# Minibinder design review: ribonuclease VapC

The target is ribonuclease VapC from Actinomycetes: MSALIDSSVWIAHLRAPHPGLAPSLEGVQQRYGRLVTCEPVAMELLAGARGAEIAVVEALVDGLGQLPLEPLVDFRIAASLYRDAKHAGHTVRSLVDCLIAAVALRHDATVVHRDRDFEMLALVSPLRVERCD

Starting binder: MKKKLEEYEEEFEKLLEKYLELEKAEKKSGKSGDGKYSEERNEALRKLLRLIPELFQEFKKEK

This is the structural model for those sequences.
């Protein structure tokens, strides 16, 4: 079982001013062993990295391994997830989150997150999610 | 007990290399979740997770 760590968790961890303010990413890592990324998460992390951080983020996401994106399948799943959530009365704020969810669904991975979008997507799909505070 | 930026960067590169070597060794063995490689791999990853926020704080100082 793989833990796909969403960018919201990575950002909170990497930017924490003190270890006690970071999310419990170590606890997640202890339970799952491996932490994985995917291309949409890597994109968000790289887009937010500055200066010397960029090389570190590149090395991290390259080293952790990525769940492969299947463009023709995953983008369509993401669009369906967005519409299904909207029809159920939930407004997902990020289509990128829908794409992350699509990748996770196809690979049977759990999305570890700090973003309500994933909670809403789990209400309308078999997506497994875990909040990491 | 603050380290110089170069020490953090060198430690990051060393831990990452160790993690990648352990991942490669585990995949070559064909035994995902093997106690030996998985334990050492997880420890290397845990050390990386602790190091990177400190490294980012040092980047802010060097600007």
């Amino acid at each position: 079982m793989s833990a796909l760590i969403d960018s919201s968790v990575w950002i909170a961890h990497l930017r924490a001013p003190h270890p006690g303010l970071a999310p419990s990413l170590e606890g997640v890592q202890q339970r799952y062993g491996r932490l994985v990324t995917c291309e949409p998460v890597a994109m968000e992390l790289l887009a937010g990295a500055r200066g010397a951080e960029i090389a570190v983020v590149e090395a991290l996401v390259d080293g952790l391994g990525q769940l492969p994106l299947e463009p023709l399948v995953d983008f369509r799943i993401a669009a369906s997830l967005y519409r299904d959530a909207k029809h159920a009365g939930h407004t997902v704020r990020s289509l990128v989150d829908c794409l992350i969810a699509a990748v996770a669904l196809r690979h049977d991975a759990t999305v570890v997150h700090r973003d309500r979008d994933f909670e809403m997507l789990a209400l309308v799909s078999p997506l497994r999610v875990e909040r990491c505070d | 007990m603050k380290k110089k930026l170069e020490e953090y960067e060198e430690e990051f590169e060393k831990l990452l290399e160790k993690y990648l070597e352990l991942e490669k060794a585990e995949k070559k063995s064909g035994k995902s979740g093997d106690g030996k490689y998985s334990e050492e791999r997880n420890e290397a990853l845990r050390k990386l997770l602790r190091l990177i926020p400190e490294l980012f704080q040092e980047f802010k100082k060097e600007k």

All structures and effects described here are computed, and none is measured.

## The two binder helices

The first design swaps E to F at position 26, L to M at 45, R to H at 46 and P to H at 53. Its predicted affinity is severely compromised. No reliable pose emerges, so no swap can be singled out, though binder E26 can no longer pair with target R34.

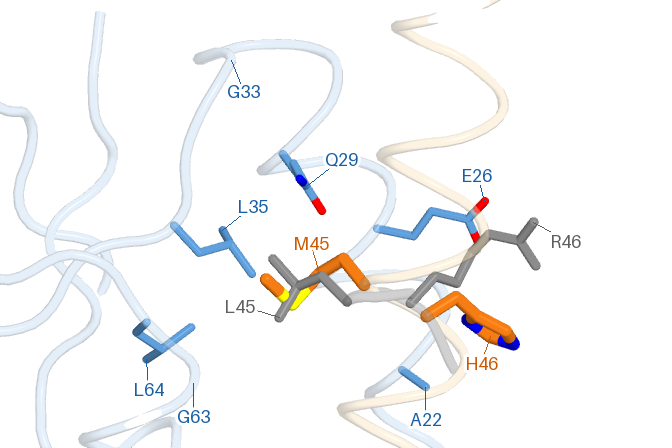
L to M at 45 and R to H at 46 near target E26, Q29 and L35, with old side chains gray, new ones orange and target residues blue. These views use one predicted model apiece and draw its polar contacts as dashes; the text follows the consensus of the predictions, so the two can differ.

Swapping L to V at position 45, R to D at 46, I to V at 52 and Q to R at 57 seems, in the model, to hurt binding badly. Both valines lose reach: binder V45 drops target L35 and L64, and V52 drops target L60. A new hydrogen bond from binder R57 to the target A16 backbone apparently cannot compensate.

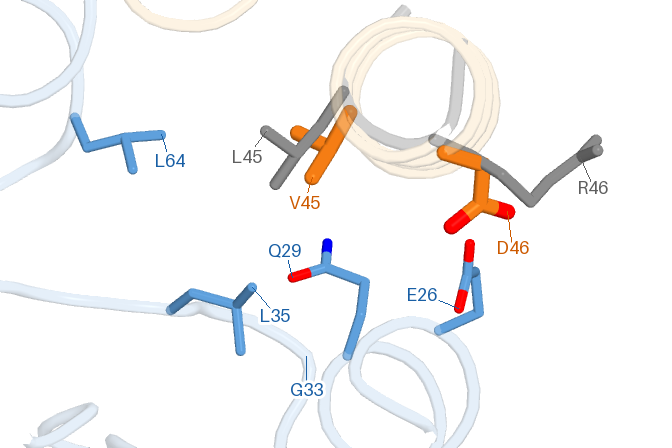
L to V at 45 and R to D at 46 near target E26, Q29 and L35.

With K to E at position 3, Y to L at 19, E to S at 23 and F to I at 59, predicted binding is much weaker. The placement becomes uncertain. The swaps remove a salt bridge to target R34 and rings resting on target L64 and V56, any of which could matter.

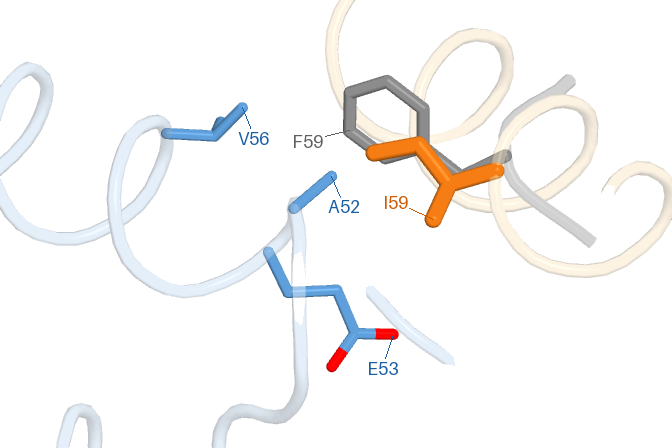
F to I at 59 beside target A52, E53 and V56.

E to R at position 23 with L to K at 55 classifies as strongly affinity-reducing in the prediction. The complex is not modelled reliably. Plausibly, arginine repels target R34 where glutamate attracted it, while lysine puts charge against nonpolar target V56.

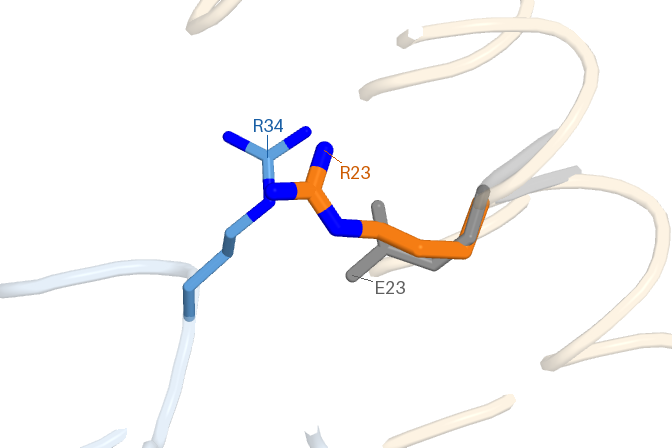
E to R at 23 near target R34, with the variant laid onto the baseline pose.

## Around target V56 and E26

Combining L to I at position 16, E to V at 54, F to M at 56 and F to I at 59 is predicted to disfavor complex formation. Binder V54 gains target P19, but I16 only grazes target A59, M56 loses target R15, and I59 loses target V56. Thinner packing may explain the decline.

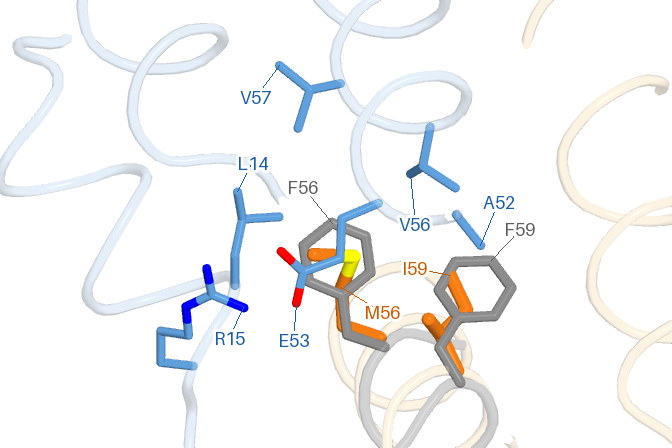
F to M at 56 and F to I at 59 near target L14, E53 and V56.

For L to W at position 20, E to A at 23, S to E at 32 and F to A at 56, computed affinity falls sharply. There is no dependable pose. One suspect is the alanine at 56, too small to replace a ring spanning target L14, R15, E53 and V56.

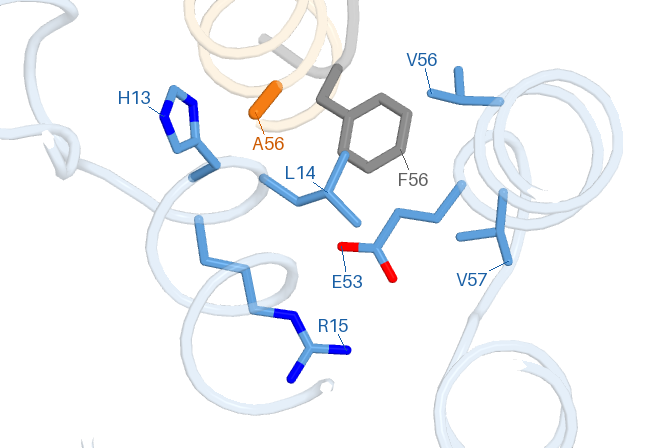
F to A at 56 near target L14, R15, E53 and V56.

R to Y at position 50, alone, appears to hurt predicted binding. Tyrosine touches target A22 but trades the salt bridge with target E26 for a hydrogen bond. Binder R41, N42 and L49 also lose some packing. The starting design remains the baseline.

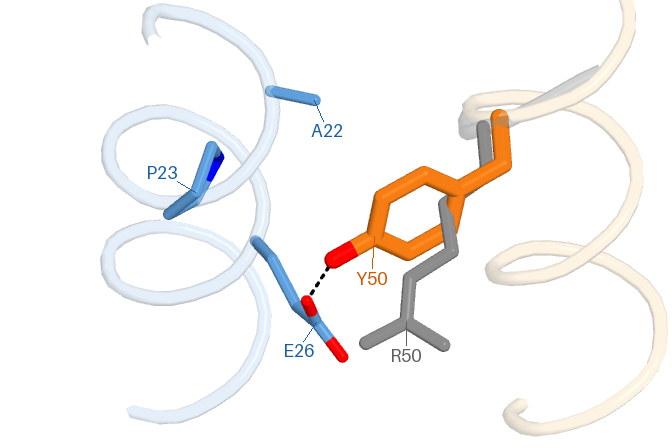
R to Y at 50 beside target A22, P23 and E26.

With E to F at position 13, L to M at 45, R to K at 46 and K to R at 60, binding is expected to improve. Binder F13 covers target V56 and A59, nonpolar surface the glutamate did not engage. Binder K46 settles against target E26, R60 hydrogen-bonds to the target L14 backbone, and M45 keeps target Q29 and L35. The credit cannot be divided, and all four swaps enter the baseline.

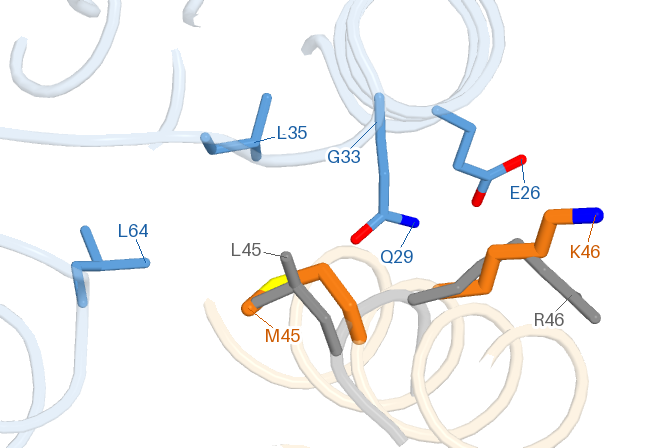
L to M at 45 and R to K at 46 near target E26, Q29 and L35.

F to L at position 12 with M to Y at 45 is predicted to be strongly affinity-reducing. No convincing pose forms. Leucine may cover target V56 and L60 less well, or tyrosine may crowd target Q29 and L35.

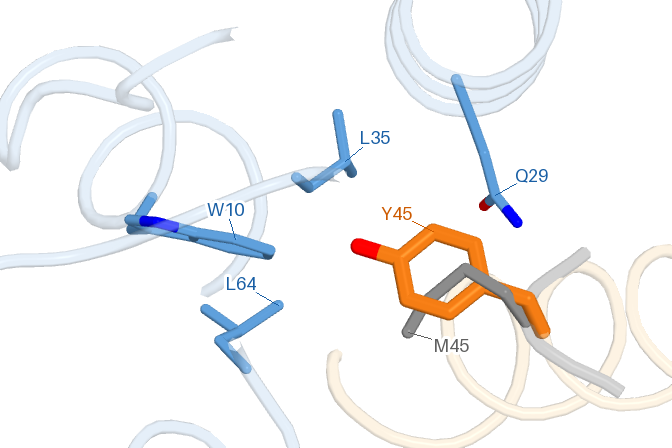
M to Y at 45 near target W10, Q29 and L35.

M to N at position 45 with K to R at 46 is computed to disfavor the complex heavily. Again the pose is uncertain. Since the starting design tolerates arginine at 46, the likelier cause is short, polar asparagine facing target L35.

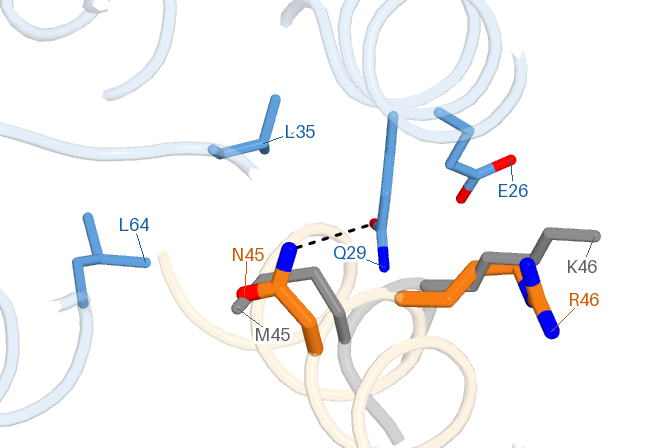
M to N at 45 and K to R at 46 near target E26, Q29 and L35.

R to Y at position 50 returns on the updated baseline, and predicted affinity improves. The ring now lies against target P19, A22 and P23 and hydrogen-bonds to target E26, while binder K46 takes over the salt bridge. That handover and the broader packing may explain why the same swap fared worse earlier. Y50 joins the baseline.

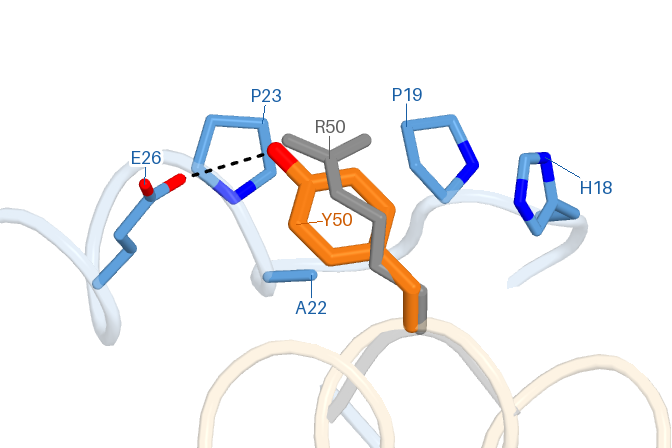
R to Y at 50 beside target P19, A22, P23 and E26.

## Around target Q29 and E53

N to M at position 42 with K to Q at 63 seems to help modelled binding. Binder M42 keeps the backbone hydrogen bond to target Q29 and extends its packing to target G33. Neutral binder Q63 hydrogen-bonds to target E53, where lysine sat near the like charge of target R50. Either could contribute, and both carry forward.

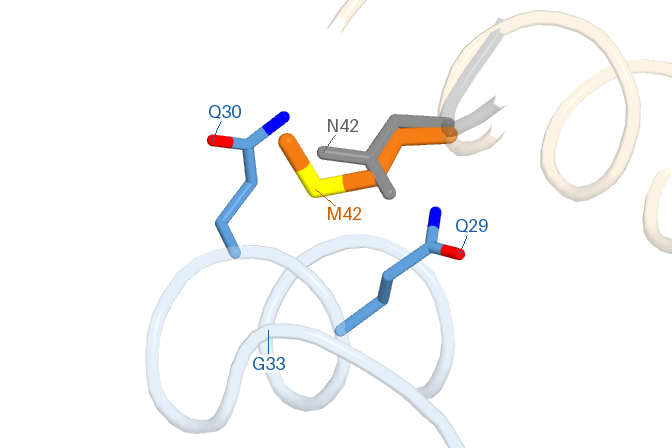
N to M at 42 near target Q29, Q30 and G33.

With R to V at position 41, L to G at 49, E to F at 54 and F to I at 56, expected binding is far weaker. No trustworthy pose remains. Glycine is a natural suspect: it destabilizes helices and removes a side chain nestled against target W10, A22, L25 and L35.

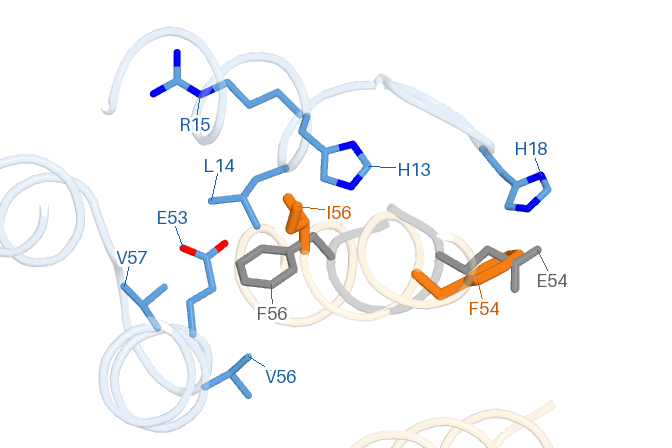
F to I at 56 and E to F at 54 near target L14, H18 and V56, with the variant laid onto the baseline pose.

The design with E to Q at position 23, M to N at 42, F to L at 59 and R to E at 60 has greatly reduced predicted affinity. Binder N42 loses target G33, and L59 loses target V56. Binder E60 gains a salt bridge with target R15, but gives up the backbone bond to target L14 and sits near acidic target E53.

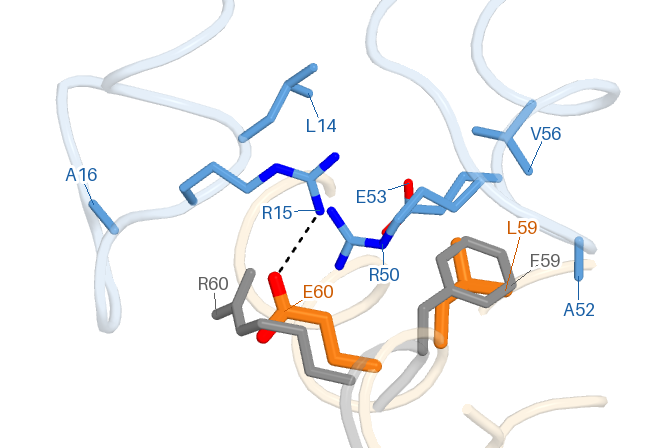
F to L at 59 and R to E at 60 near target R15, E53 and V56.

L to K at position 20 is predicted to leave complex formation about unchanged. Lysine still touches target G63 and adds a salt bridge with target D62, perhaps too exposed to water to be worth much. The baseline keeps leucine.

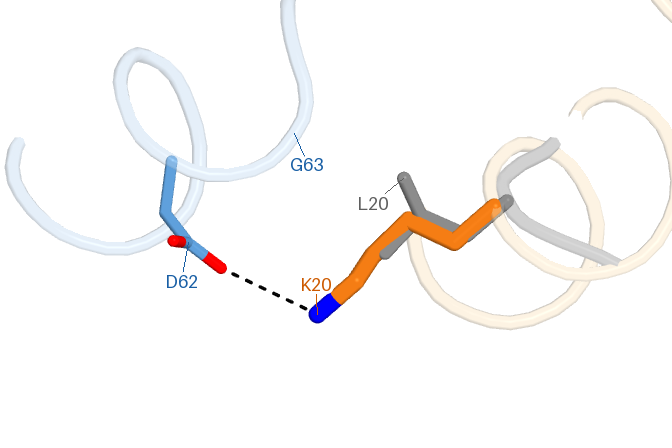
L to K at 20 beside target D62 and G63.

## The nonpolar contacts

For F to M at position 13, M to Q at 45, L to F at 49 and L to I at 55, computed affinity is badly compromised. The binder cannot be placed with confidence. The ring over target V56 and A59 is gone, and binder F49 may be too bulky beside target W10.

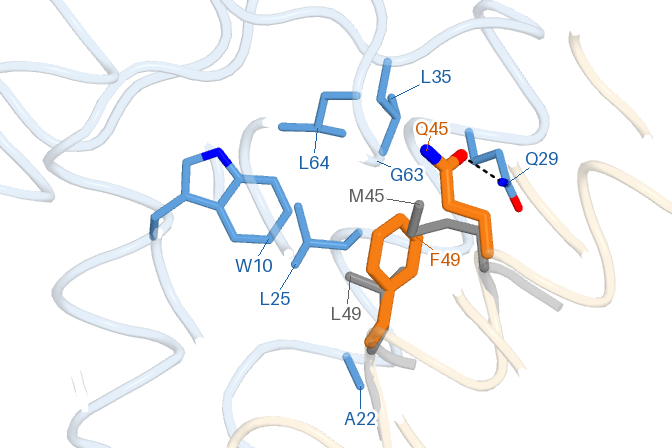
L to F at 49 and M to Q at 45 near target W10, L25, Q29 and L35.

E to Y at position 26 with F to I at 56 appears to hurt predicted binding severely. Binder Y26 makes no lasting contact, forfeiting the salt bridge with target R34. Binder I56 keeps target L14 and E53 but loses V56 and V57. Both losses may count.

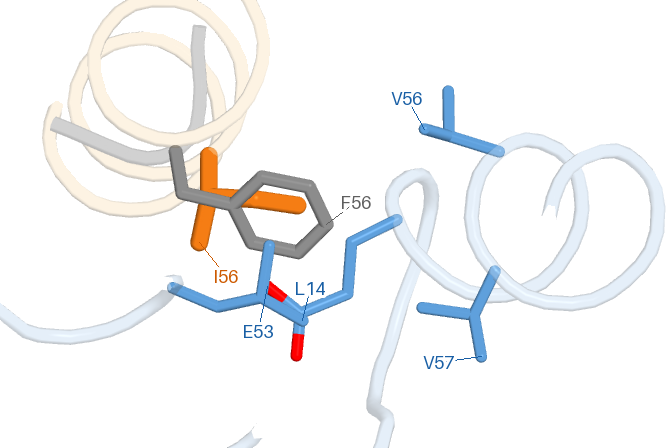
F to I at 56 near target L14, E53, V56 and V57.

With Y to D at position 19, E to A at 54, L to I at 55 and F to P at 59, binding is expected to be much poorer. The model finds no reliable pose. Proline may disrupt binder helix 2 as well as removing the ring against target A52, E53 and V56.

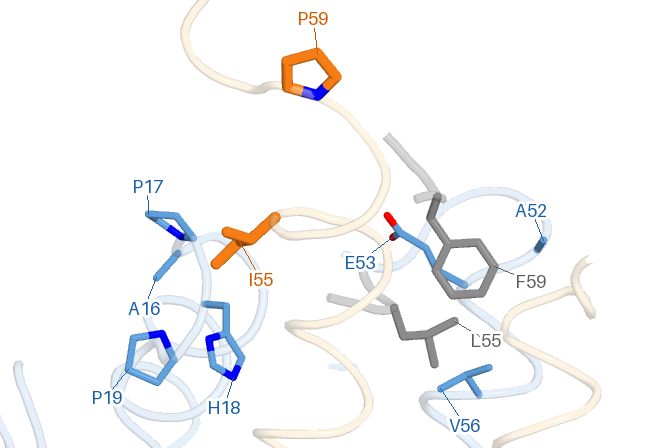
F to P at 59 and L to I at 55 near target A52, E53 and V56, with the variant laid onto the baseline pose.

## What VapC wants from a binder

The best design carries F13, M42, M45, K46, Y50, R60 and Q63. It is predicted to bind far better than the start, with a confidently modelled interface.

Its sequence: MKKKLEEYEEEFFKLLEKYLELEKAEKKSGKSGDGKYSEERMEAMKKLLYLIPELFQEFRKEQ

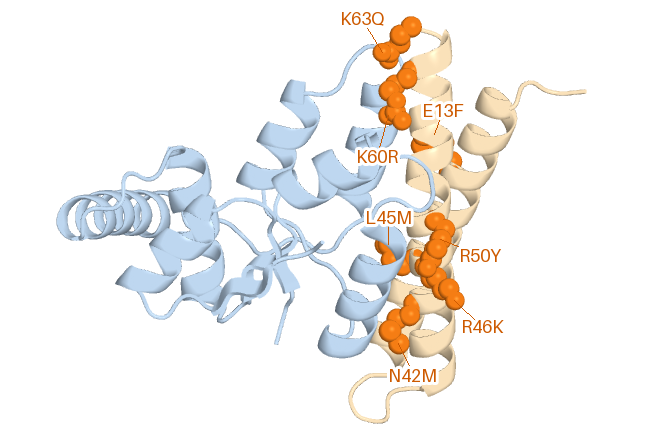
The final complex, with the target pale blue, the binder pale orange and side chains changed from the start as orange spheres.

The predictions favor broad nonpolar cover around target V56, supplied by binder F12, F13, F56 and F59 alongside I52 and L55. They favor binder L49 against target W10 and L25, leucine or methionine at 45, and methionine at 42 by target Q29 and G33.

Among polar contacts, they favor an acid at binder 26 facing target R34, and hydrogen bonds from binder R60 to the target L14 backbone and from Q63 to target E53. Binder Y50 is favored over target P19, A22 and P23 in the background where K46 pairs with target E26.

Avoid replacing the phenylalanines with smaller residues, putting short, polar or aromatic side chains at 45, or introducing glycine or proline into helix 2. These cautions come from combined swaps, so individual blame is uncertain. An extra salt bridge need not improve predicted binding, and a swap is worth retesting once its neighbors change.